# Reading a nanobody interface on a bacterial RNA methyltransferase

The target, a bacterial RNA methyltransferase or one domain of it: MAYNEFLTDRVSQFFLEKNVSFKIEKMMGGLCFMVDGKMCVGIVRDEIMARIDPDIYTASLLKPGCKEMNFTGRPIKGFVFLTDEATDLDVHLHYWLQLALDFNPKAKASKKRKKR

The starting nanobody: EVQLLESGGGEVQPGGSLRLSCAASGFTFSDYPMSWYRQAPGKQREWVSTILLFGRALYAESVKGRFTISRDNAKNTLYLQMSSLRAEDTAVYYCATSTFRYFTLRNPDSIKYWGQGTLVTVKP

This is the structural model for those sequences.
């Protein structure tokens, strides 16, 4: 599996308990939780990819289990990977999911555009 | 067409047990969370329990520790094992799911598909 099923259900529960409407979309290598048509968090194997406020990004990287997202060889400010150190306990998982949910209204939609 | 068919209701004594079943067809059962709701006479439908895609179960506070939701994806069947039944559990029980692209299963207004219901009566 390209994504942890138990972690998927744990994230789904958080959104349901917060009365957040979300969609799960398959992506290359994992799953994406879309909120208001925007990527909020993703699951890749046993890690969470989270989109957080760029203003707290540098401070967040100092926390246990939070690391740069480096798919393309360069980090993208505001995007982090969360290891099991950040997600094993519900209190830690919920902390990060809430940060991503709080940022989501400010996030820009990632839509494909037609060629110029 | 989506179809949900509940069975297993009946009369029981207080403290008794029942197992409800819901046979599902017309959609890819394993792709969706599934829920039980209930409606007592003169009351609104209320959420009872939801089971997520990979088996995590959520329960209303009033039924925690007494009811167990489960699913068998090979048989397209949802179950509710009820134990330690009380008079206040008397209701018509409904199997429910949303096949919308967004999951919002605790609010009955968001539910697209309902079964016909099965009556559970806990004798006084």
């Amino acid at each position: 599996m390209a994504y942890n099923e138990f972690l998927t259900d744990r994230v789904s529960q958080f959104f349901l308990e917060k009365n957040v409407s979300f969609k799960i979309e398959k992506m290359m290598g994992g799953l994406c939780f879309m909120v208001d048509g925007k990527m909020c968090v993703g699951i890749v194997r046993d890690e969470i990819m989270a989109r957080i406020d760029p203003d707290i990004y540098t401070a967040s990287l100092l926390k246990p289990g939070c690391k740069e997202m480096n798919f393309t060889g360069r980090p993208i400010k505001g995007f982090v990977f969360l290891t099991d150190e950040a997600t094993d306990l519900d209190v830690h998982l919920h902390y990060w999911l809430q940060l991503a949910l709080d940022f989501n209204p400010k996030a820009k939609a990632s839509k494909k555009r037609k060629k110029r | 067409e989506v179809q949900l068919l509940e069975s297993g209701g009946g009369e029981v004594q207080p403290g008794g047990s029942l197992r409800l079943s819901c046979a599902a067809s017309g959609f890819t059962f394993s792709d969706y969370p599934m829920s039980w709701y209930r409606q007592a006479p003169g009351k609104q439908r209320e959420w009872v329990s939801t089971i997520l895609l990979f088996g995590r179960a959520l329960y209303a506070e009033s039924v925690k520790g007494r009811f167990t939701i489960s699913r068998d994806n090979a048989k397209n069947t949802l179950y509710l094992q009820m134990s330690s039944l009380r008079a206040e559990d008397t209701a018509v029980y409904y199997c429910a799911t949303s096949t919308f692209r967004y999951f919002t299963l605790r609010n009955p207004d968001s539910i697209k598909y309902w079964g016909q219901g099965t009556l559970v009566t806990v004798k006084p």

The site centred on a target helix running from E5 to E17, followed by a loop and a strand through K26. The binder's CDR2 loop lay against the helix, while CDR3 met the target around S21 to I24. Numbering is sequential along each chain and follows no antibody scheme.

All structures and binding effects here were model predictions, and experiments might show something different. Each mutant was built on the best design so far, called the template, and compared with it. Substitutions were always in the binder.

## CDR3 beside target L16 and K23

L105P replaced a leucine that only grazed target L16. Edited this way, the binder was predicted to bind less strongly, and the substitution was dropped. The mutant could not be placed reliably, so there were no contacts to explain the loss.

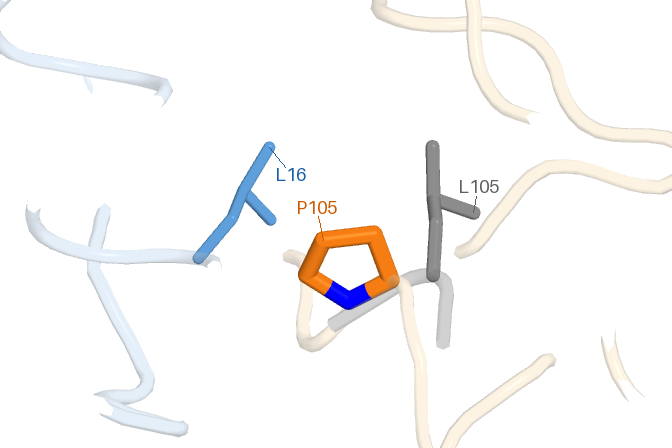
L105P beside target L16, with the old side chain gray, the new one orange and target residues blue. These views use one predicted model apiece and draw its polar contacts as dashes; the text goes by what most predictions agree on, which may be fewer bonds.

R101E reversed the charge of an arginine that rested against target K23, itself positive. The model said this strengthened the interface, and the mutant became the template. The glutamate only brushed target F22 and K23, and binder Y102 lost its K23 contact. The likely benefit was relief from charge repulsion, since no salt bridge appeared.

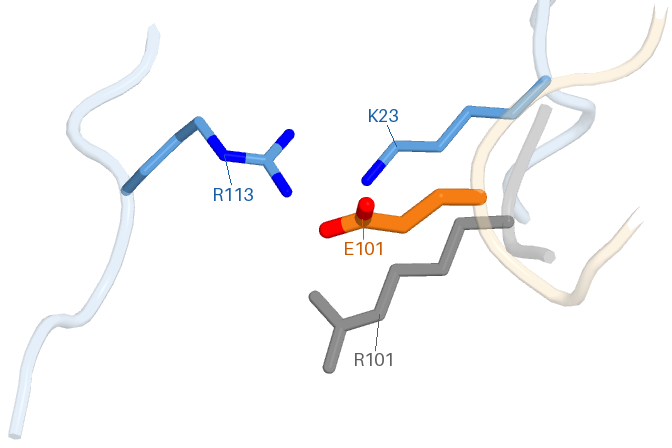
R101E with target K23 and R113.

L105W enlarged a leucine that now sat against target L16. With tryptophan, the binder was expected to bind much as before, so leucine stayed. The ring also met L16, and binder Y102 regained target K23, but the added bulk apparently offered little.

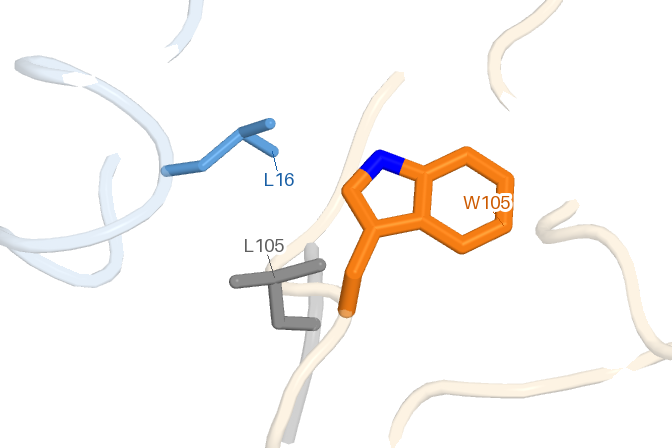
L105W next to target L16.

## The face of the target helix

L52K put a charge in place of a leucine nestled among target D9, S12, Q13 and L16. Predicted affinity fell far below the template's, and no dependable binding arrangement emerged. Even with acidic D9 nearby, a long, charged side chain probably fitted poorly where close packing would strip away its water.

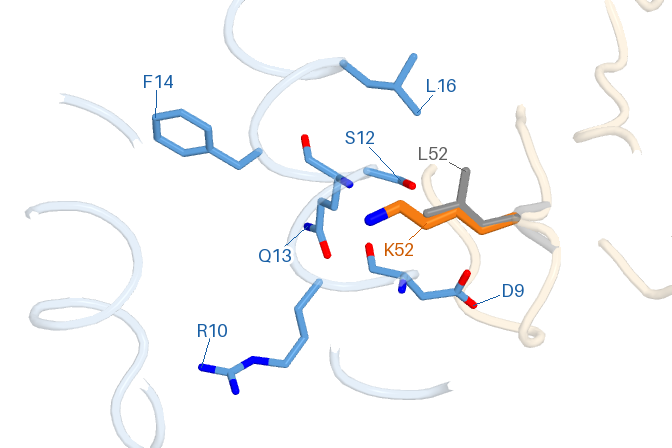
L52K laid onto the template's pose, among target D9, R10, S12, Q13, F14 and L16.

L58M/F100D changed a leucine touching target Q13 and L16, and a phenylalanine with no consistent target contact. By the model's reckoning this was a stronger binder, and both substitutions were kept. Methionine held the old contacts and reached target E17, D100 made no steady contact, and binder Y102 returned to target K23. Flexible methionine may have followed the helix better, but neither substitution was tested alone.

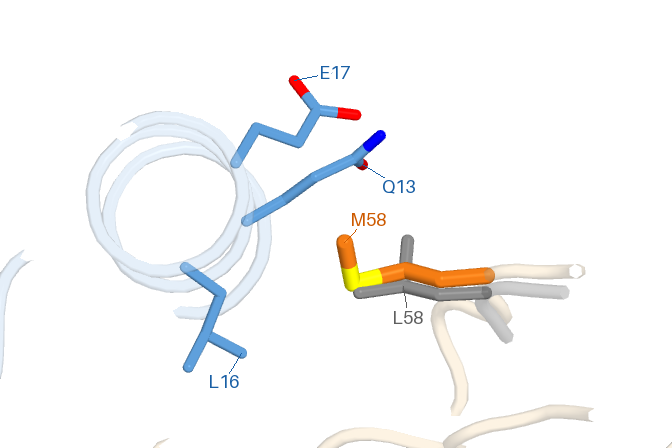
L58M along target Q13, L16 and E17.

P33I replaced a CDR1 proline that had no lasting contact with the target. With this substitution the binder was predicted to bind more strongly, and it became the template. Isoleucine lightly touched target S12, L16 and F22, perhaps filling a little space between the helix and the following loop. The gain came although binder R56 stopped packing against target R10, and binder M58 against target E17.

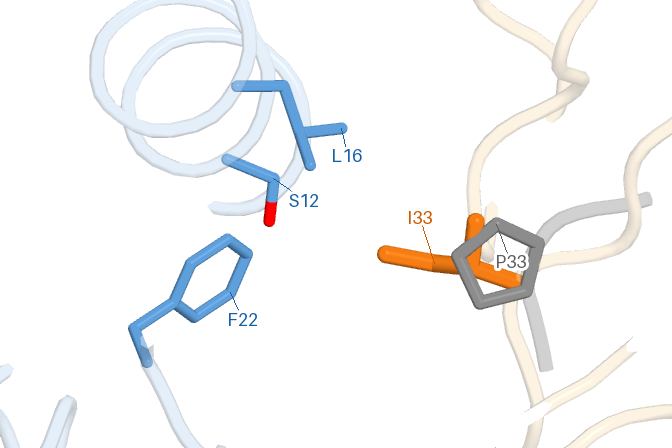
P33I near target S12, L16 and F22.

## CDR2 on the helix, CDR3 along the loop

F54L/F103E changed two phenylalanines: binder F54 lay across target Y3, E5, T8 and D9, while binder F103 shared a backbone hydrogen bond with target F22. The model said the pair greatly weakened the interface. L54 kept the position's backbone bond to D9 but lost Y3 and T8. E103 merely skimmed target L16 and S21, and the F22 bond passed to binder Y102. Reduced packing, a shifted CDR3 or both could have been responsible.

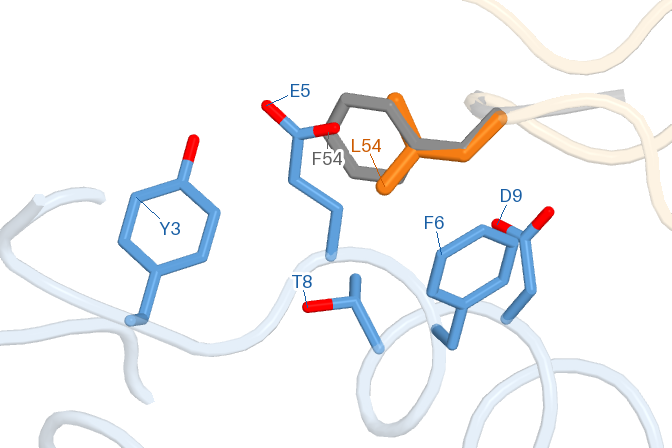
F54L with target Y3, E5, F6, T8 and D9.

G55H added a side chain to a glycine whose backbone hydrogen-bonded to target D9. The mutant was expected to bind about as avidly as the template, which was retained. The bond survived and histidine added no contact, suggesting that this position worked through its main chain.

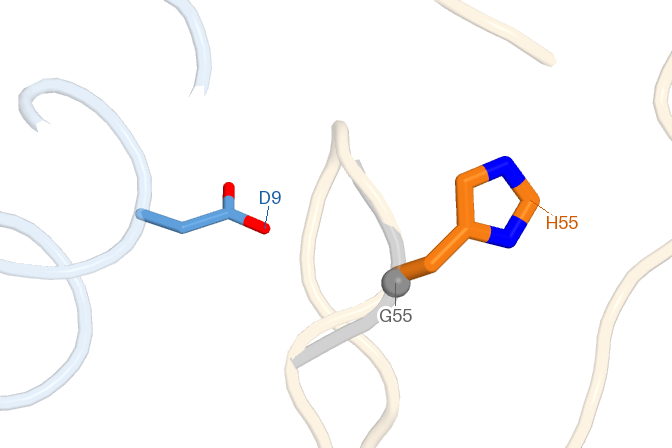
G55H beside target D9.

M58W/F103V altered the methionine lying on target Q13 and L16 and the phenylalanine bonded to target F22. After these substitutions, the binder showed a large loss in computed affinity. Tryptophan still met Q13 and L16, but valine only grazed target S21 and F22, without the backbone bond. Binder L53 also lost its hydrogen bond to target D9. Both loops seemed disturbed, and the cost could not be assigned to one substitution.

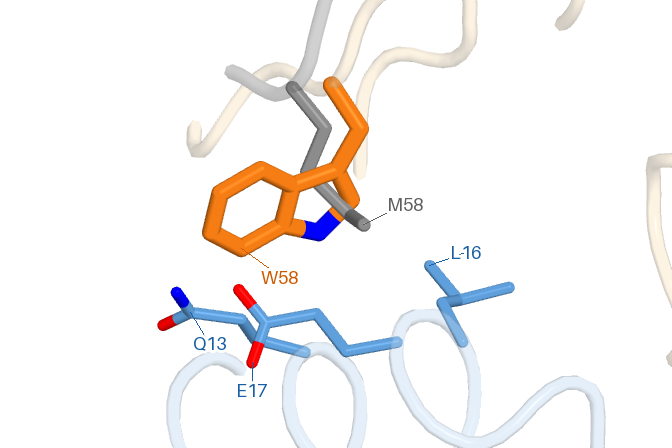
M58W against target Q13, L16 and E17.

L52I/R106A changed the leucine against target D9, S12 and Q13, and an arginine just within reach of target N19. The model rated this mutant a weaker binder than the template. Yet isoleucine kept those partners and added target L16, while alanine settled against N19. The contacts did not explain the loss.

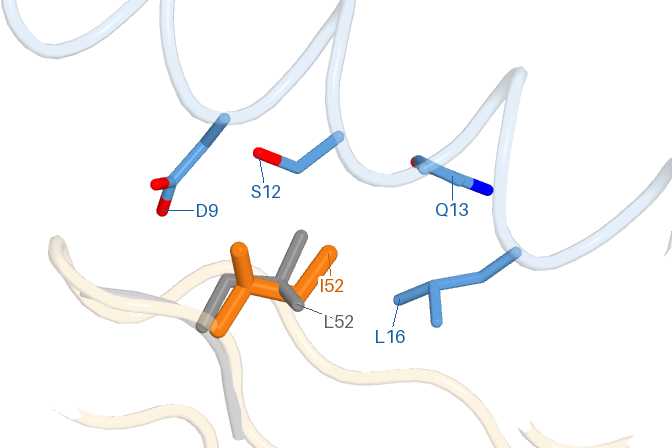
L52I among target D9, S12, Q13 and L16.

M58F exchanged the methionine on target Q13 and L16 for an aromatic residue. So edited, the binder was predicted to bind far less strongly. Phenylalanine touched the same residues, and binder I33, L52 and L53 even gained packing, so lost contact was not the explanation. A rigid ring may have suited this surface less than a pliable chain, which would also fit the mutant containing W58.

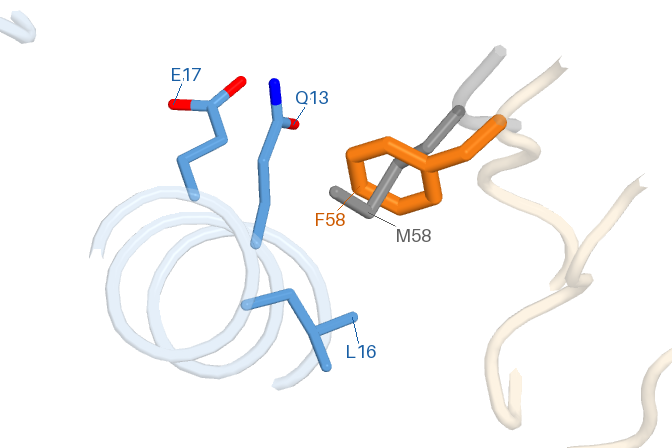
M58F with target Q13, L16 and E17.

L52N swapped the leucine on target D9, S12 and Q13 for a polar residue of similar size. According to the model, the interface weakened sharply, and the binder's placement became uncertain. Together with L52K, this suggested that the position needed a nonpolar side chain, even though its partners were polar.

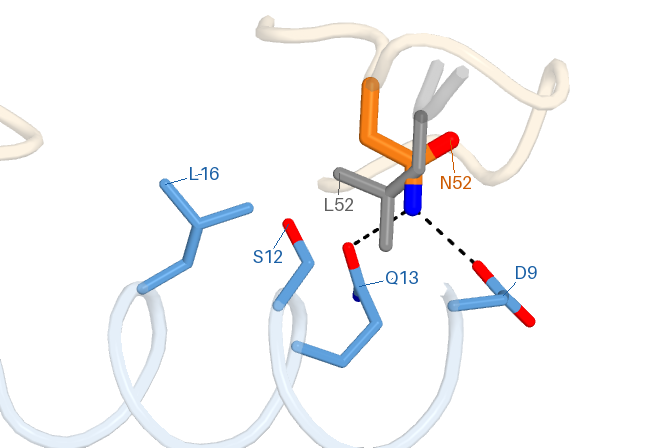
L52N facing target D9, S12, Q13 and L16.

F54H/E101L replaced the ring covering target Y3, E5, T8 and D9, and a glutamate in faint contact with target F22. With both changes, the binder was expected to bind much less avidly. Histidine lost Y3 but kept the rest, L101 brushed target F22 and K23, and binder F103 gained target L16. Losing the Y3 contact or the negative charge near K23 might each have mattered.

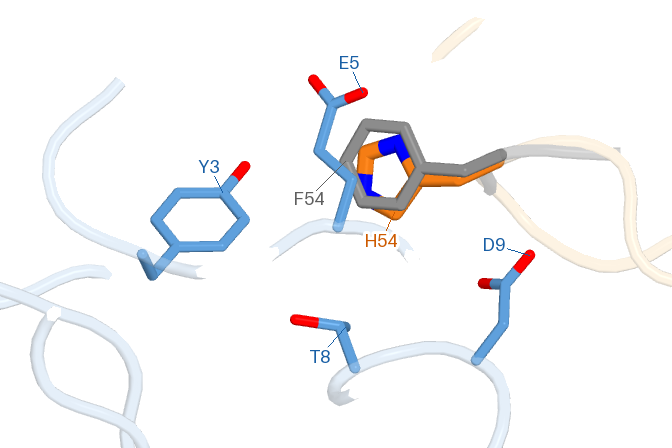
F54H over target Y3, E5, T8 and D9.

## Around target D9 and F22

L53N/F103V changed two residues that hydrogen-bonded through their backbones, to target D9 and F22 respectively. Afterward, modelled affinity was lower than the template's. Both bonds were gone from these positions: N53 grazed D9, and V103 grazed target L16 and S21. Binder Y102 took over the F22 bond and met target I24, hinting that CDR3 had slipped, though either substitution could have caused the loss.

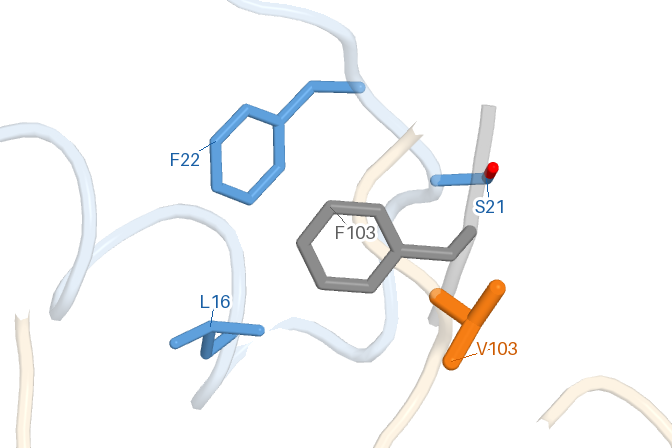
F103V near target L16, S21 and F22.

L53V shortened the leucine whose backbone bonded to target D9. By the model's estimate, the mutant was about as good a binder as the template, and leucine stayed. Valine preserved the bond, so exact side-chain size seemed to matter little.

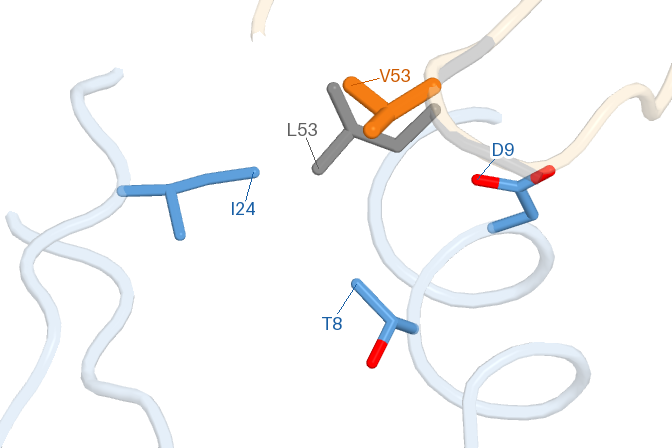
L53V with target T8, D9 and I24.

L53P put proline at that same D9-bonding position. This binder was predicted to hold the target less strongly. The hydrogen bond gave way to a light touch, probably because proline has no backbone NH to offer an aspartate.

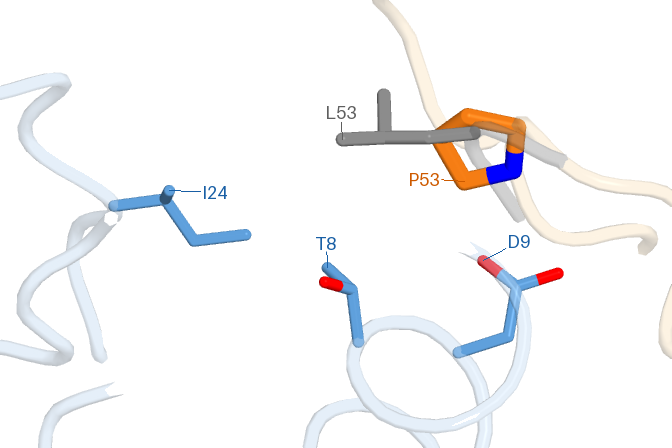
L53P with target T8, D9 and I24.

L52N/Y102V changed the leucine on target D9, S12 and Q13 together with a broadly engaged tyrosine, which lay against target S21, F22, K23, M34 and V35 and hydrogen-bonded to the backbone of target G37. The model reported a far weaker interface and could not settle on a placement. Valine lacks tyrosine's reach and hydroxyl, but L52N alone had already caused a large predicted loss, so the cost of Y102V remained unknown.

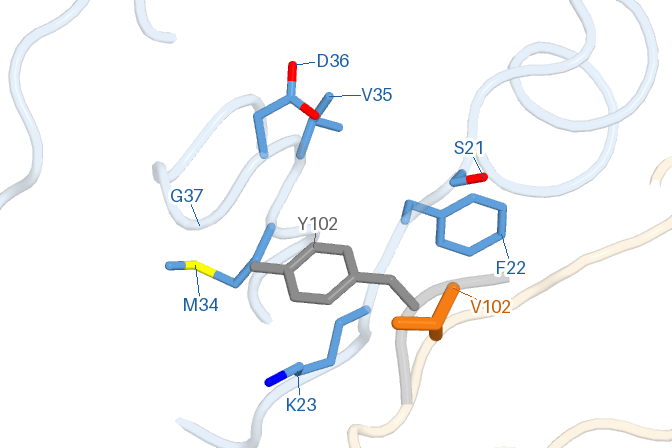
Y102V among target S21, F22, K23, M34, V35, D36 and G37.

F54N placed a small amide where the ring had covered target Y3, E5, T8 and D9. With asparagine, the binder was expected to bind less avidly, and the template stood. The backbone bond to D9 persisted and binder F103 gained target L16, but N54 packed only against E5. The ring's broad coverage therefore seemed to contribute beyond the hydrogen bond.

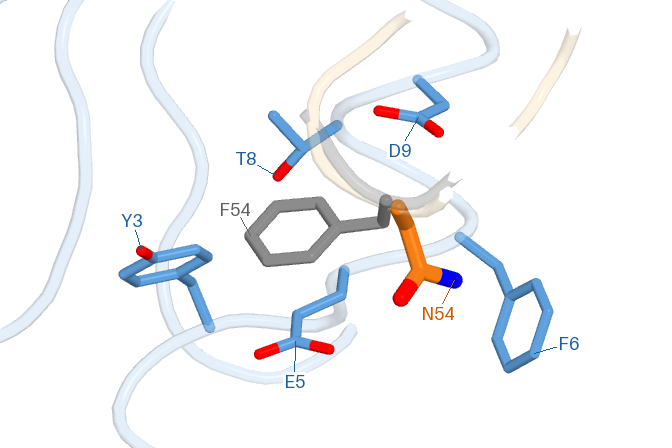
F54N beside target Y3, E5, F6, T8 and D9.

## Where the target helix meets the loop

T104N/L105P changed a threonine hydrogen-bonded to target N19 and the leucine resting on target L16. After these substitutions, the binder showed a gain in predicted affinity, and both were kept. Asparagine hydrogen-bonded to the backbones of target F15, L16 and V20 and packed against L16, N19 and V20, while proline stayed on L16. Binder I33, T50 and M58 gained packing against target F22, L16 and E17, respectively.

The end of a helix exposes backbone groups that an amide side chain can satisfy, and proline may have steadied that arrangement. L105P alone had lowered predicted binding in the starting design, so its effect may have depended on context, or N104 may have outweighed its cost.

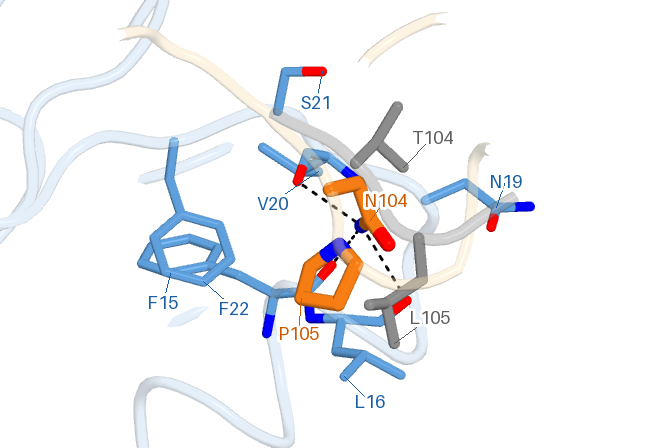
T104N/L105P with target F15, L16, N19, V20, S21 and F22.

## What this target wants from a binder

The best design carried P33I/L58M/F100D/R101E/T104N/L105P and was predicted to bind far better than the start. Its interface was modelled with confidence and included a salt bridge from binder D31 to target K26.

Its sequence: EVQLLESGGGEVQPGGSLRLSCAASGFTFSDYIMSWYRQAPGKQREWVSTILLFGRAMYAESVKGRFTISRDNAKNTLYLQMSSLRAEDTAVYYCATSTDEYFNPRNPDSIKYWGQGTLVTVKP

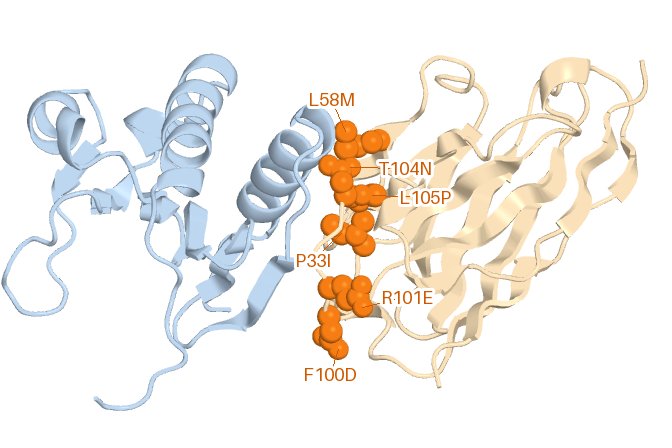
The final complex, with the target pale blue, the binder pale orange and side chains that differ from the start as orange spheres.

Along the target helix, the predictions favored leucine at binder position 52, phenylalanine at 54 and a flexible, nonaromatic side chain at 58, with isoleucine at 33 reaching toward target F22. The backbone of binder residues 53 to 56 gripped target D9, and valine at 53 or histidine at 55 was tolerated with that grip intact.

In CDR3, they favored glutamate over arginine at 101, near target K23, and the N104/P105 pair at the helix end. The best design also kept Y102 spread over the target's loop and strands, and F103 bonded to target F22, although neither was substituted alone.

The predictions argued against polar or charged residues at binder position 52, proline at 53, smaller replacements for F54, aromatic rings at 58 and a positive charge beside target K23. Extra contacts alone were a poor guide, since several mutants gained them and still lost predicted affinity.